Shaping a minibinder against a VapC toxin

An arginine stands on one of the target's helices, offering a partner a positive charge, hydrogen-bond donors and a long stem to lean against. Around it lie more arginines, two aspartates and a patch of nonpolar side chains. The target is a VapC family toxin of a type II toxin-antitoxin system, from the Terrabacteria group.

Target sequence: MHALTYVLDASAVLAVLNREPGADDIAVHFPGSAISAVNYAEVAQKRLERGMDPLSLRTRLLRSQIRIESFELEDAELTAELWPATRPFGLSLGDRACLALAIRLDLPALTCERAWAQLKTKADVRVVR

Starting minibinder, 73 residues: MSEEEREKAKALAEKFIEELEKESGGGTDRESVKKAFYSFLIFEGPDEEFTTLSVEGLEVMFEAVYERLRSRA

Here is the predicted structure of the unmutated complex.
Amino acid sequence: MHALTYVLDASAVLAVLNREPGADDIAVHFPGSAISAVNYAEVAQKRLERGMDPLSLRTRLLRSQIRIESFELEDAELTAELWPATRPFGLSLGDRACLALAIRLDLPALTCERAWAQLKTKADVRVVR
Amino acid sequence: MSEEEREKAKALAEKFIEELEKESGGGTDRESVKKAFYSFLIFEGPDEEFTTLSVEGLEVMFEAVYERLRSRA
């Protein structure tokens, strides 16, 4: 029994790494979760913009037992297909990559973005805070 | 999970109990300890030791920390 629990979007990971209000409540969901390589790239970029050591990001995710999932052709096709339902809410390409992974793995997506609660897609969405 | 991993998880709980107590701010209820444990895991814990635990191993470590801190109250 090795079951993944959530797919994390960049906002949830950044909230924890930046120690935003409520970060401790989000961090408890990290073990056993996955993140798309696309969202990993977004998080890594945001940390580089702040002068953070990019090597430490991978290690922090690994010790939190987060898997970094490759972004495959199937994910890319699903990401594109999600555009009509997600564009009214302003979801980026990276946001749709998160949802695509969540759909592929049949897991809920964990996000800090309240707008995701109104999405009408196949993805199960859990908004934290 | 192997008995070796279980023993490692318990040993890590003992090794870091004082840091975890500081992280909890003296709180010993399960939720306070859980929040402190996962914050410590992300920000303070040594990379090498924690990356070798499975999710189940982390749960064993958490339970050992919780038992220890609760017993101090």

All structures and binding effects here are inferred by computation, and none is measured. Each mutant of the binder is built on the current lead and compared with it.

1. Is Phe43Thr, in the binder's second helix, worth making? The starting design has no reliable placement on the target, so Phe43 has no contacts to describe. Probably, yes: a gain in binding is predicted. Thr43 rests against target Val16 and Arg19, hydrogen-bonds to Arg19 and makes a backbone hydrogen bond to Arg60. A small side chain with a hydroxyl seems to suit this partly polar spot better than a bulky ring. This mutant becomes the current lead.

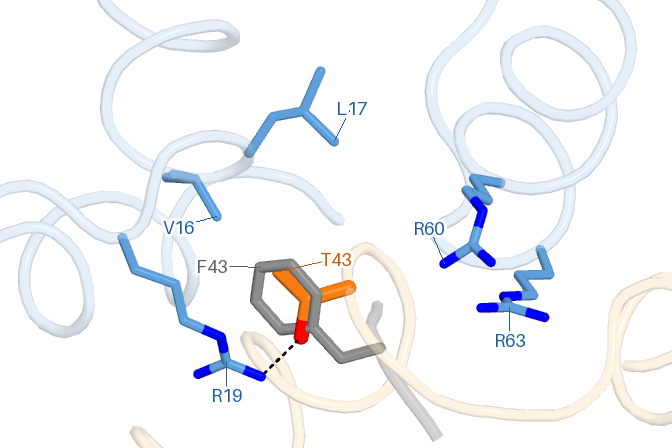
Phe43Thr near target Val16, Arg19 and Arg60, with the old side chain gray, the new one orange and target residues blue. The close-ups each come from a single predicted structure, whose polar contacts are dashed; the discussion ignores those that don't recur across predictions.

2. Would you class Phe50Leu as affinity-enhancing, affinity-reducing or neutral? Phe50 sits in a binder loop, against target Arg63. The prediction is affinity-reducing. Leu50 still meets Arg63 and binder Thr51 gains target Leu62, but binder Lys35 leaves target Val28. A flat ring may partner arginine better than a branched chain does, and Phe50 stays.

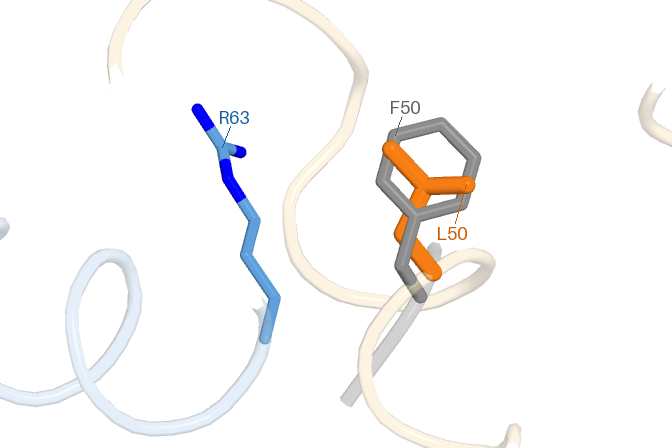
Phe50Leu beside target Arg63.

3. Up, down or flat: where does Lys34Phe send binding? Lys34, in the second helix, only grazes target Val28. Far down, by prediction, and the binder no longer settles into a dependable position. So faint an original contact does not explain so large a loss.

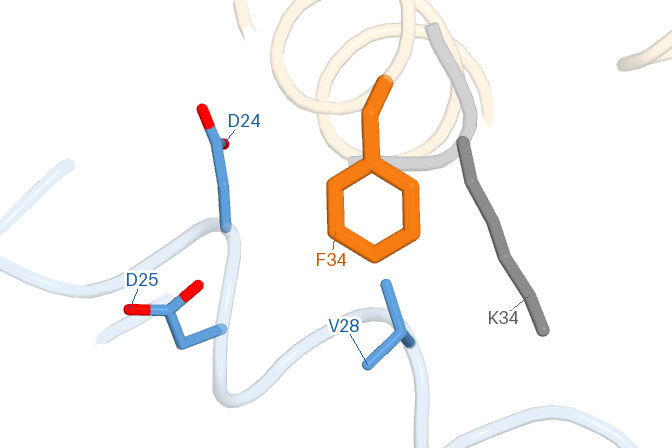
Lys34Phe with target Asp24, Asp25 and Val28.

4. What about Phe40Trp, where the old ring on the second helix just brushes target Arg63: is it worthwhile? Very likely, since a large gain in binding is predicted. Trp40 has no lasting contact with the target, but binder Leu41 now meets target Ser64, and binder Ile42 adds a backbone hydrogen bond to target Arg63. The larger ring may act indirectly, by seating its helix better. This mutant takes over as the current lead.

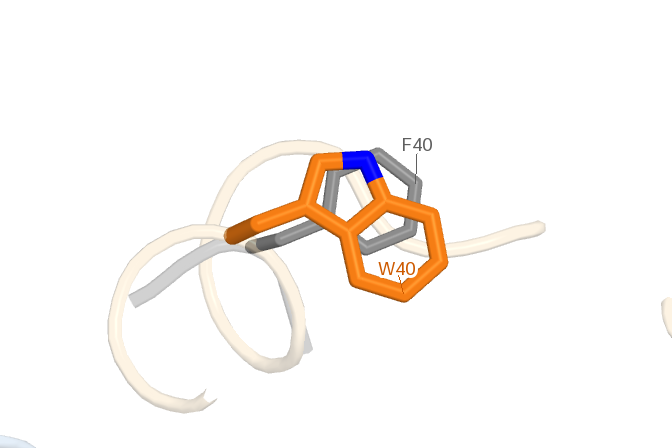
Phe40Trp, with no target residue near enough to draw.

5. Does Val55Glu enhance affinity, reduce it or leave it alone? Val55, in the third helix, lies against target Pro31 and Gln65. It is predicted to reduce affinity sharply. Glu55 touches target His2 and Gln65 but not Pro31, and both contacts that arrived with Trp40 disappear. A charged group is probably a poor substitute for a compact nonpolar one beside proline.

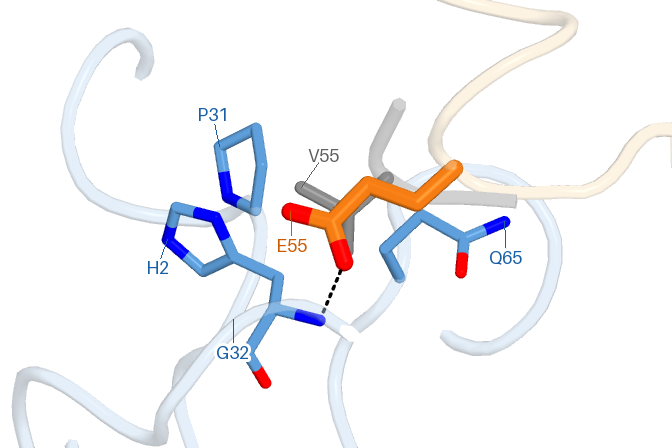
Val55Glu among target His2, Pro31, Gly32 and Gln65.

6. Which way does binding move with Leu41Gln? Leu41, in the second helix, leans on target Arg63 and Ser64, with a backbone hydrogen bond to Arg63. Down, says the prediction. Gln41 keeps that bond but loses the packing. Binder Leu58 gains target Pro31, while binder Lys35 loses target Val28 and binder Ile42 its bond to Arg63. A polar amide may support this stretch less well than leucine.

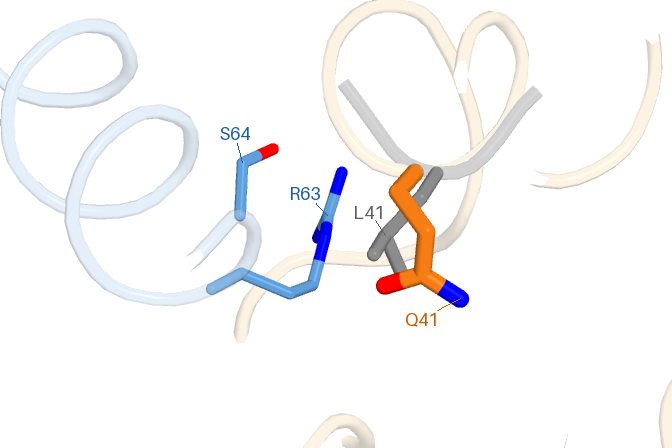
Leu41Gln beside target Arg63 and Ser64.

7. Is it worth combining Glu23Ala, Tyr38Asp, Glu44Asp and Leu53Met? Glu23 in the first helix and Glu44 in the second form salt bridges with target Arg19, though Glu23 also lies near the like charge of target Asp24. Binder Tyr38, on the second helix, covers target Ala27, Val28 and Pro31, and loop residue Leu53 has a backbone hydrogen bond to target Gln65. Probably not: binding is predicted to fall steeply, and no credible complex forms. Losing the tyrosine's broad surface is a plausible cause, but no change is tested separately.

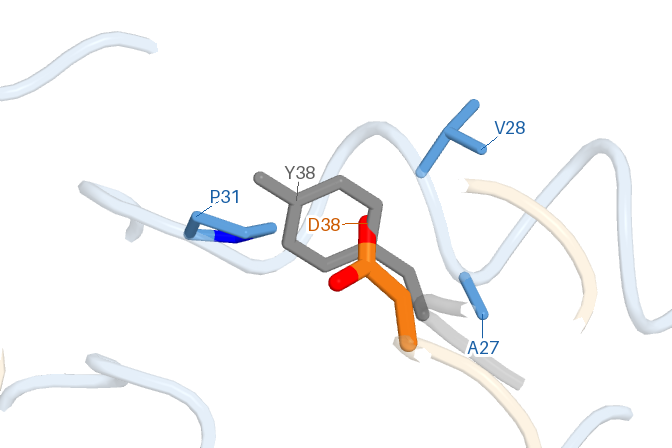
Tyr38Asp with target Ala27, Val28 and Pro31.

8. How would you classify Lys35Glu, Tyr38Phe, Ser39Asp and Ile42Ser together, all on the second helix? Lys35 touches target Asp24 and Val28 and pairs with Asp25, Tyr38 covers the target's Val28 patch, and Ser39 hydrogen-bonds to target Asp24. Ile42 nestles against target Leu17, Phe30 and Arg60, with backbone bonds to Arg60 and Arg63. Strongly affinity-reducing, as computed, with no trustworthy placement. New acids facing the target's aspartates could be repelled, and serine could leave a nonpolar hollow unfilled.

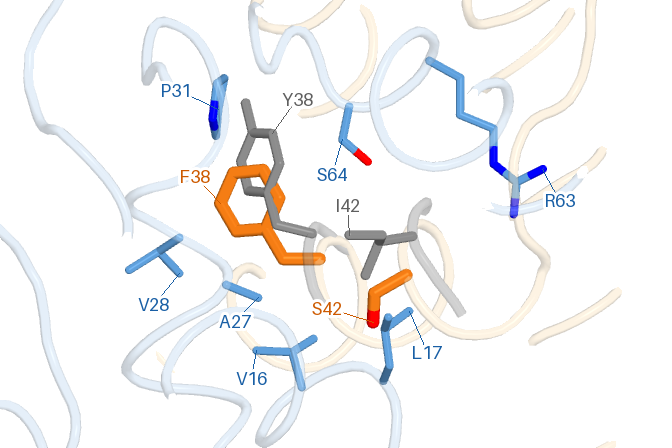
Ile42Ser and Tyr38Phe, laid onto the earlier design's pose, near target Val16, Leu17, Val28 and Pro31.

9. Up, down or flat for Lys35Phe, Tyr38Asp, Leu53Phe and Leu58Asn? Lys35 pairs with target Asp25, Tyr38 covers target Ala27, Val28 and Pro31, and both Leu53 and third-helix Leu58 engage target Gln65. Predicted binding goes far down, and the binder's position becomes uncertain. Giving up a salt bridge and nonpolar surface at once may be too much, though the blame cannot be apportioned.

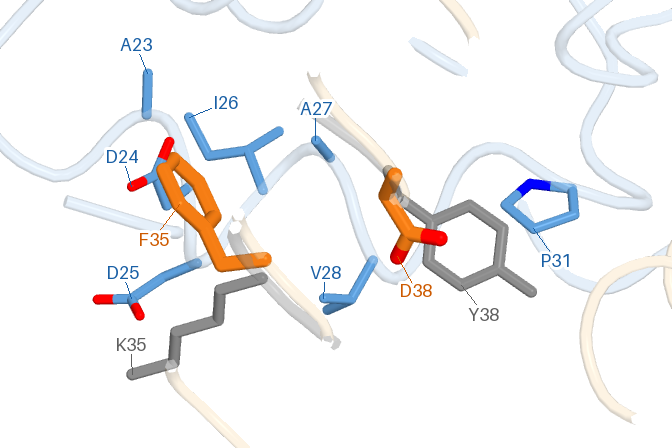
Lys35Phe and Tyr38Asp, overlaid on the earlier design's pose, near target Asp24, Asp25, Val28 and Pro31.

10. Does Leu58Thr alone pay off, given that Leu58 rests on target Gln65? Probably not; a large drop in binding is expected. Thr58 hardly reaches Gln65. Binder Ile42 picks up target Ser64, but binder Lys35, Leu41 and Val55 lose target Val28, Ser64 and Pro31, respectively. Leucine's longer nonpolar chain may brace the wider interface.

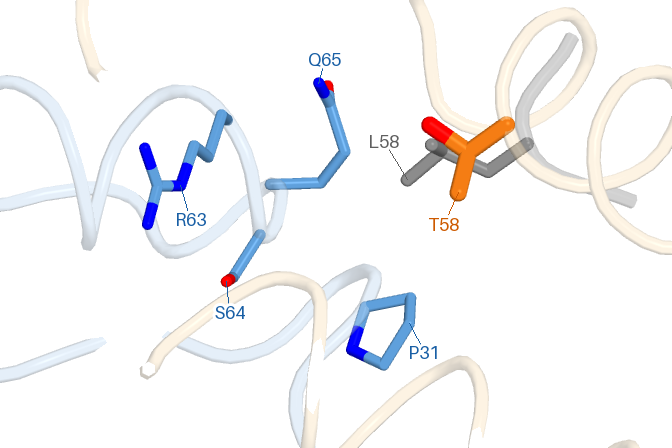
Leu58Thr near target Pro31, Ser64 and Gln65.

11. Is the set Lys34Met, Thr52Gly, Leu53Ile and Val55Leu enhancing, reducing or neutral? Lys34 skims target Val28, loop residue Thr52 has no regular partner, Leu53 bonds to target Gln65, and Val55 touches target Pro31 and Gln65. It reduces predicted affinity. Met34 now sits against Val28, Gly52 stays free, and Ile53 and Leu55 preserve the old contacts. Binder Ile42 gains target Ser64 and binder Asp47 hydrogen-bonds to target Thr59, while binder Thr43 loses target Val16. These contacts offer no clear explanation, though glycine might loosen the loop.

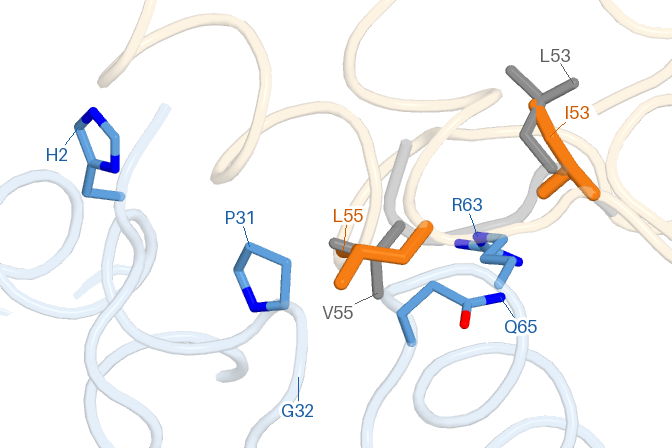
Val55Leu and Leu53Ile with target His2, Pro31 and Gln65.

12. Does binding rise, fall or hold with Lys22Glu, Tyr38Leu, Gly45Ala and Ser54Thr? First-helix Lys22 has no stable target contact, and Tyr38 spans target Ala27, Val28 and Pro31. In the loop, Gly45 makes a backbone bond to target Arg63 and Ser54 grazes target Gln65. Modelled binding falls a long way. Leu38 misses Ala27, Ala45 keeps its bond, and neither Glu22 nor Thr54 holds the target. Binder Glu44 gains packing against target Arg19, but the contacts that came with Trp40 vanish, as does binder Leu53's bond to Gln65. Reduced coverage or a strained loop could each contribute.

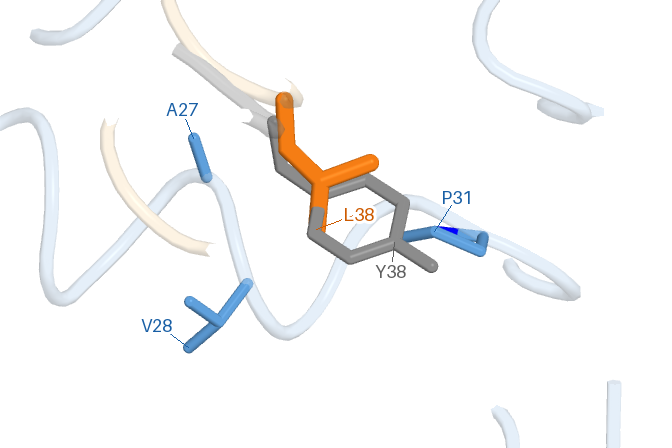
Tyr38Leu against target Ala27, Val28 and Pro31.

13. Is Lys34Ile worth a try, with the lysine making only glancing contact with target Val28? Probably not; much weaker binding is predicted. Ile34 touches Val28 just as lightly, so the contacts leave this unexplained. Every nonpolar replacement here, alone or in company, fares worse, suggesting that lysine may serve the binder's own helix or exposed surface.

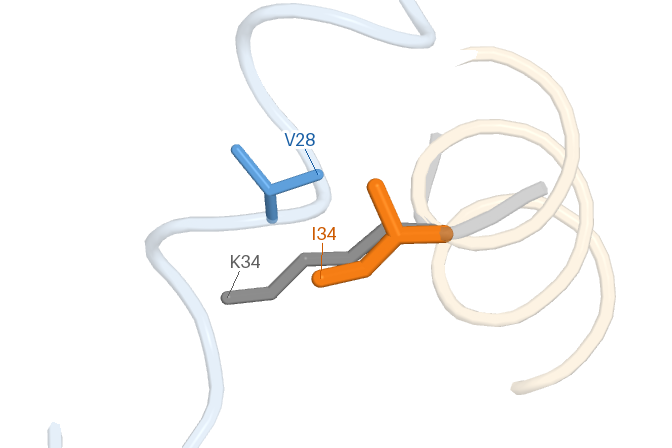
Lys34Ile beside target Val28.

14. Into which class does Leu41Arg fall, replacing the leucine that lies against target Arg63 and Ser64? Strongly affinity-reducing, by prediction, and no dependable binding arrangement remains. Positive charge beside Arg63 is probably unwelcome, and the glutamine mutant also points to a preference for a nonpolar side chain here.

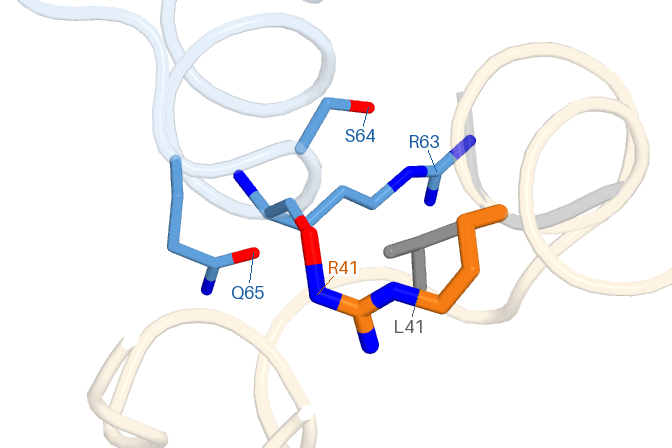
Leu41Arg near target Arg63, Ser64 and Gln65.

15. Up, down or flat for Gly27Arg, Ser39Leu, Ile42Met and Glu44Asp? Loop residue Gly27 has no consistent target contact, Ser39 hydrogen-bonds to target Asp24, Ile42 meets target Leu17, Phe30 and Arg60, and Glu44 pairs with target Arg19. Up, by prediction. Leu39 lies along target Arg19, Ala23 and Asp24. Met42 reaches target Val16, Leu17, Phe30, Leu61, Ser64 and Ile66, keeping the backbone bond to Arg60 but not to Arg63. Asp44 retains the salt bridge, and Arg27 finds no regular partner. Binder Leu58 gains target Ser64, while binder Leu41 loses its packing and Thr43 leaves target Val16. Fuller nonpolar coverage probably helps, but the credit belongs to the whole set, which is carried into the current lead.

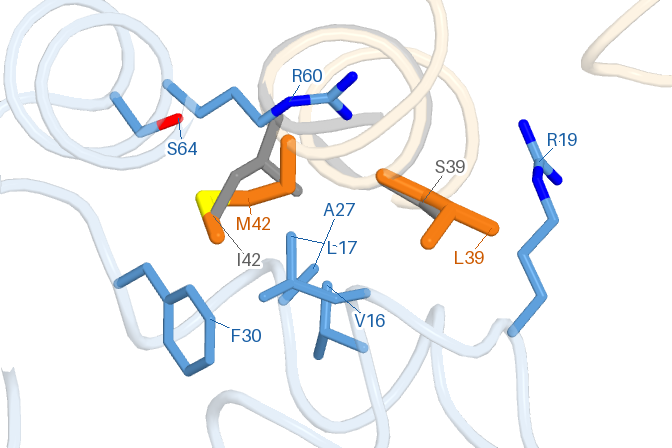
Ile42Met and Ser39Leu among target Val16, Leu17, Arg19, Phe30 and Ser64.

16. Would Glu23Leu be worthwhile, where the first-helix glutamate forms a salt bridge with target Arg19? Probably not; binding is predicted to fall. Leu23 makes no persistent target contact, and binder Leu39 also loses touch with Arg19. The acid may help hold that arginine in place, and it is retained.

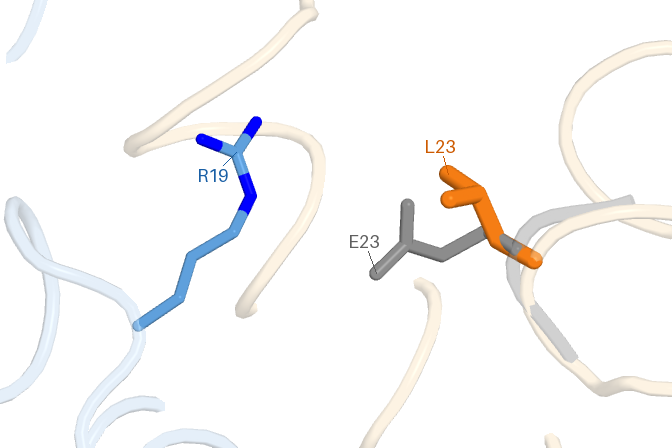
Glu23Leu beside target Arg19.

17. Are Tyr38Asp, Leu39Met, Leu41Glu and Thr52Phe together enhancing, reducing or neutral? Tyr38 covers the target's Val28 patch, Leu39 lines target Arg19, Ala23 and Asp24, Leu41 makes a backbone bond to target Arg63, and Thr52 brushes target Leu62, Arg63 and Gln65. They greatly reduce computed affinity, leaving no convincing placement. Every mutant carrying Tyr38Asp behaves this way, which casts suspicion on it, although it never appears alone.

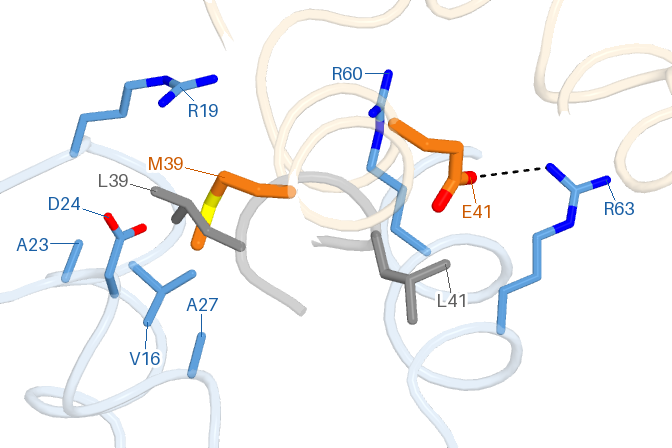
Leu39Met and Leu41Glu near target Arg19, Ala23, Asp24 and Arg63.

The best design overall is mutant 15, predicted to bind far better than the start. It carries Gly27Arg, Ser39Leu, Phe40Trp, Ile42Met, Phe43Thr and Glu44Asp.

Final sequence: MSEEEREKAKALAEKFIEELEKESGGRTDRESVKKAFYLWLMTDGPDEEFTTLSVEGLEVMFEAVYERLRSRA

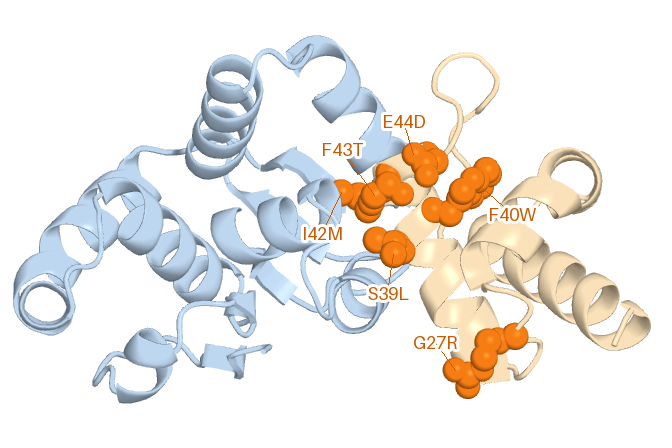
The whole final complex, with the target pale blue, the binder pale orange and side chains that differ from the start as orange spheres.

So what does this target want from a binder? The predictions favor an interface centered on the second helix. There, flexible, nonpolar Met42 fills the hollow around target Leu17 and Phe30, broad Tyr38 covers target Ala27, Val28 and Pro31, and Leu39 lies beside target Ala23, although the evidence for each comes from combined changes. Single changes support small, hydrogen-bonding Thr43 and bulky Trp40, the latter apparently acting indirectly.

Around that core, the predictions favor complementary charges: binder Glu23 and Asp44 for target Arg19, binder Asp47 for target Arg63, and binder Lys35 for target Asp25. Target Arg63 also takes the ring of binder Phe50 and backbone bonds from Leu41, Gly45 and Pro46. Target Gln65 takes a backbone bond from binder Leu53 and nonpolar support from Val55 and Leu58, while binder Glu56 hydrogen-bonds to target His2.

On the binder, the predictions argue against polar or charged replacements at 41, 55 and 58, nonpolar ones at 23 and 34, loss of the ring at 50, and probably acids facing the target's aspartates or its Val28 patch. Positions 34 and 40 show that a residue can have little contact with the target and still weigh heavily on predicted binding.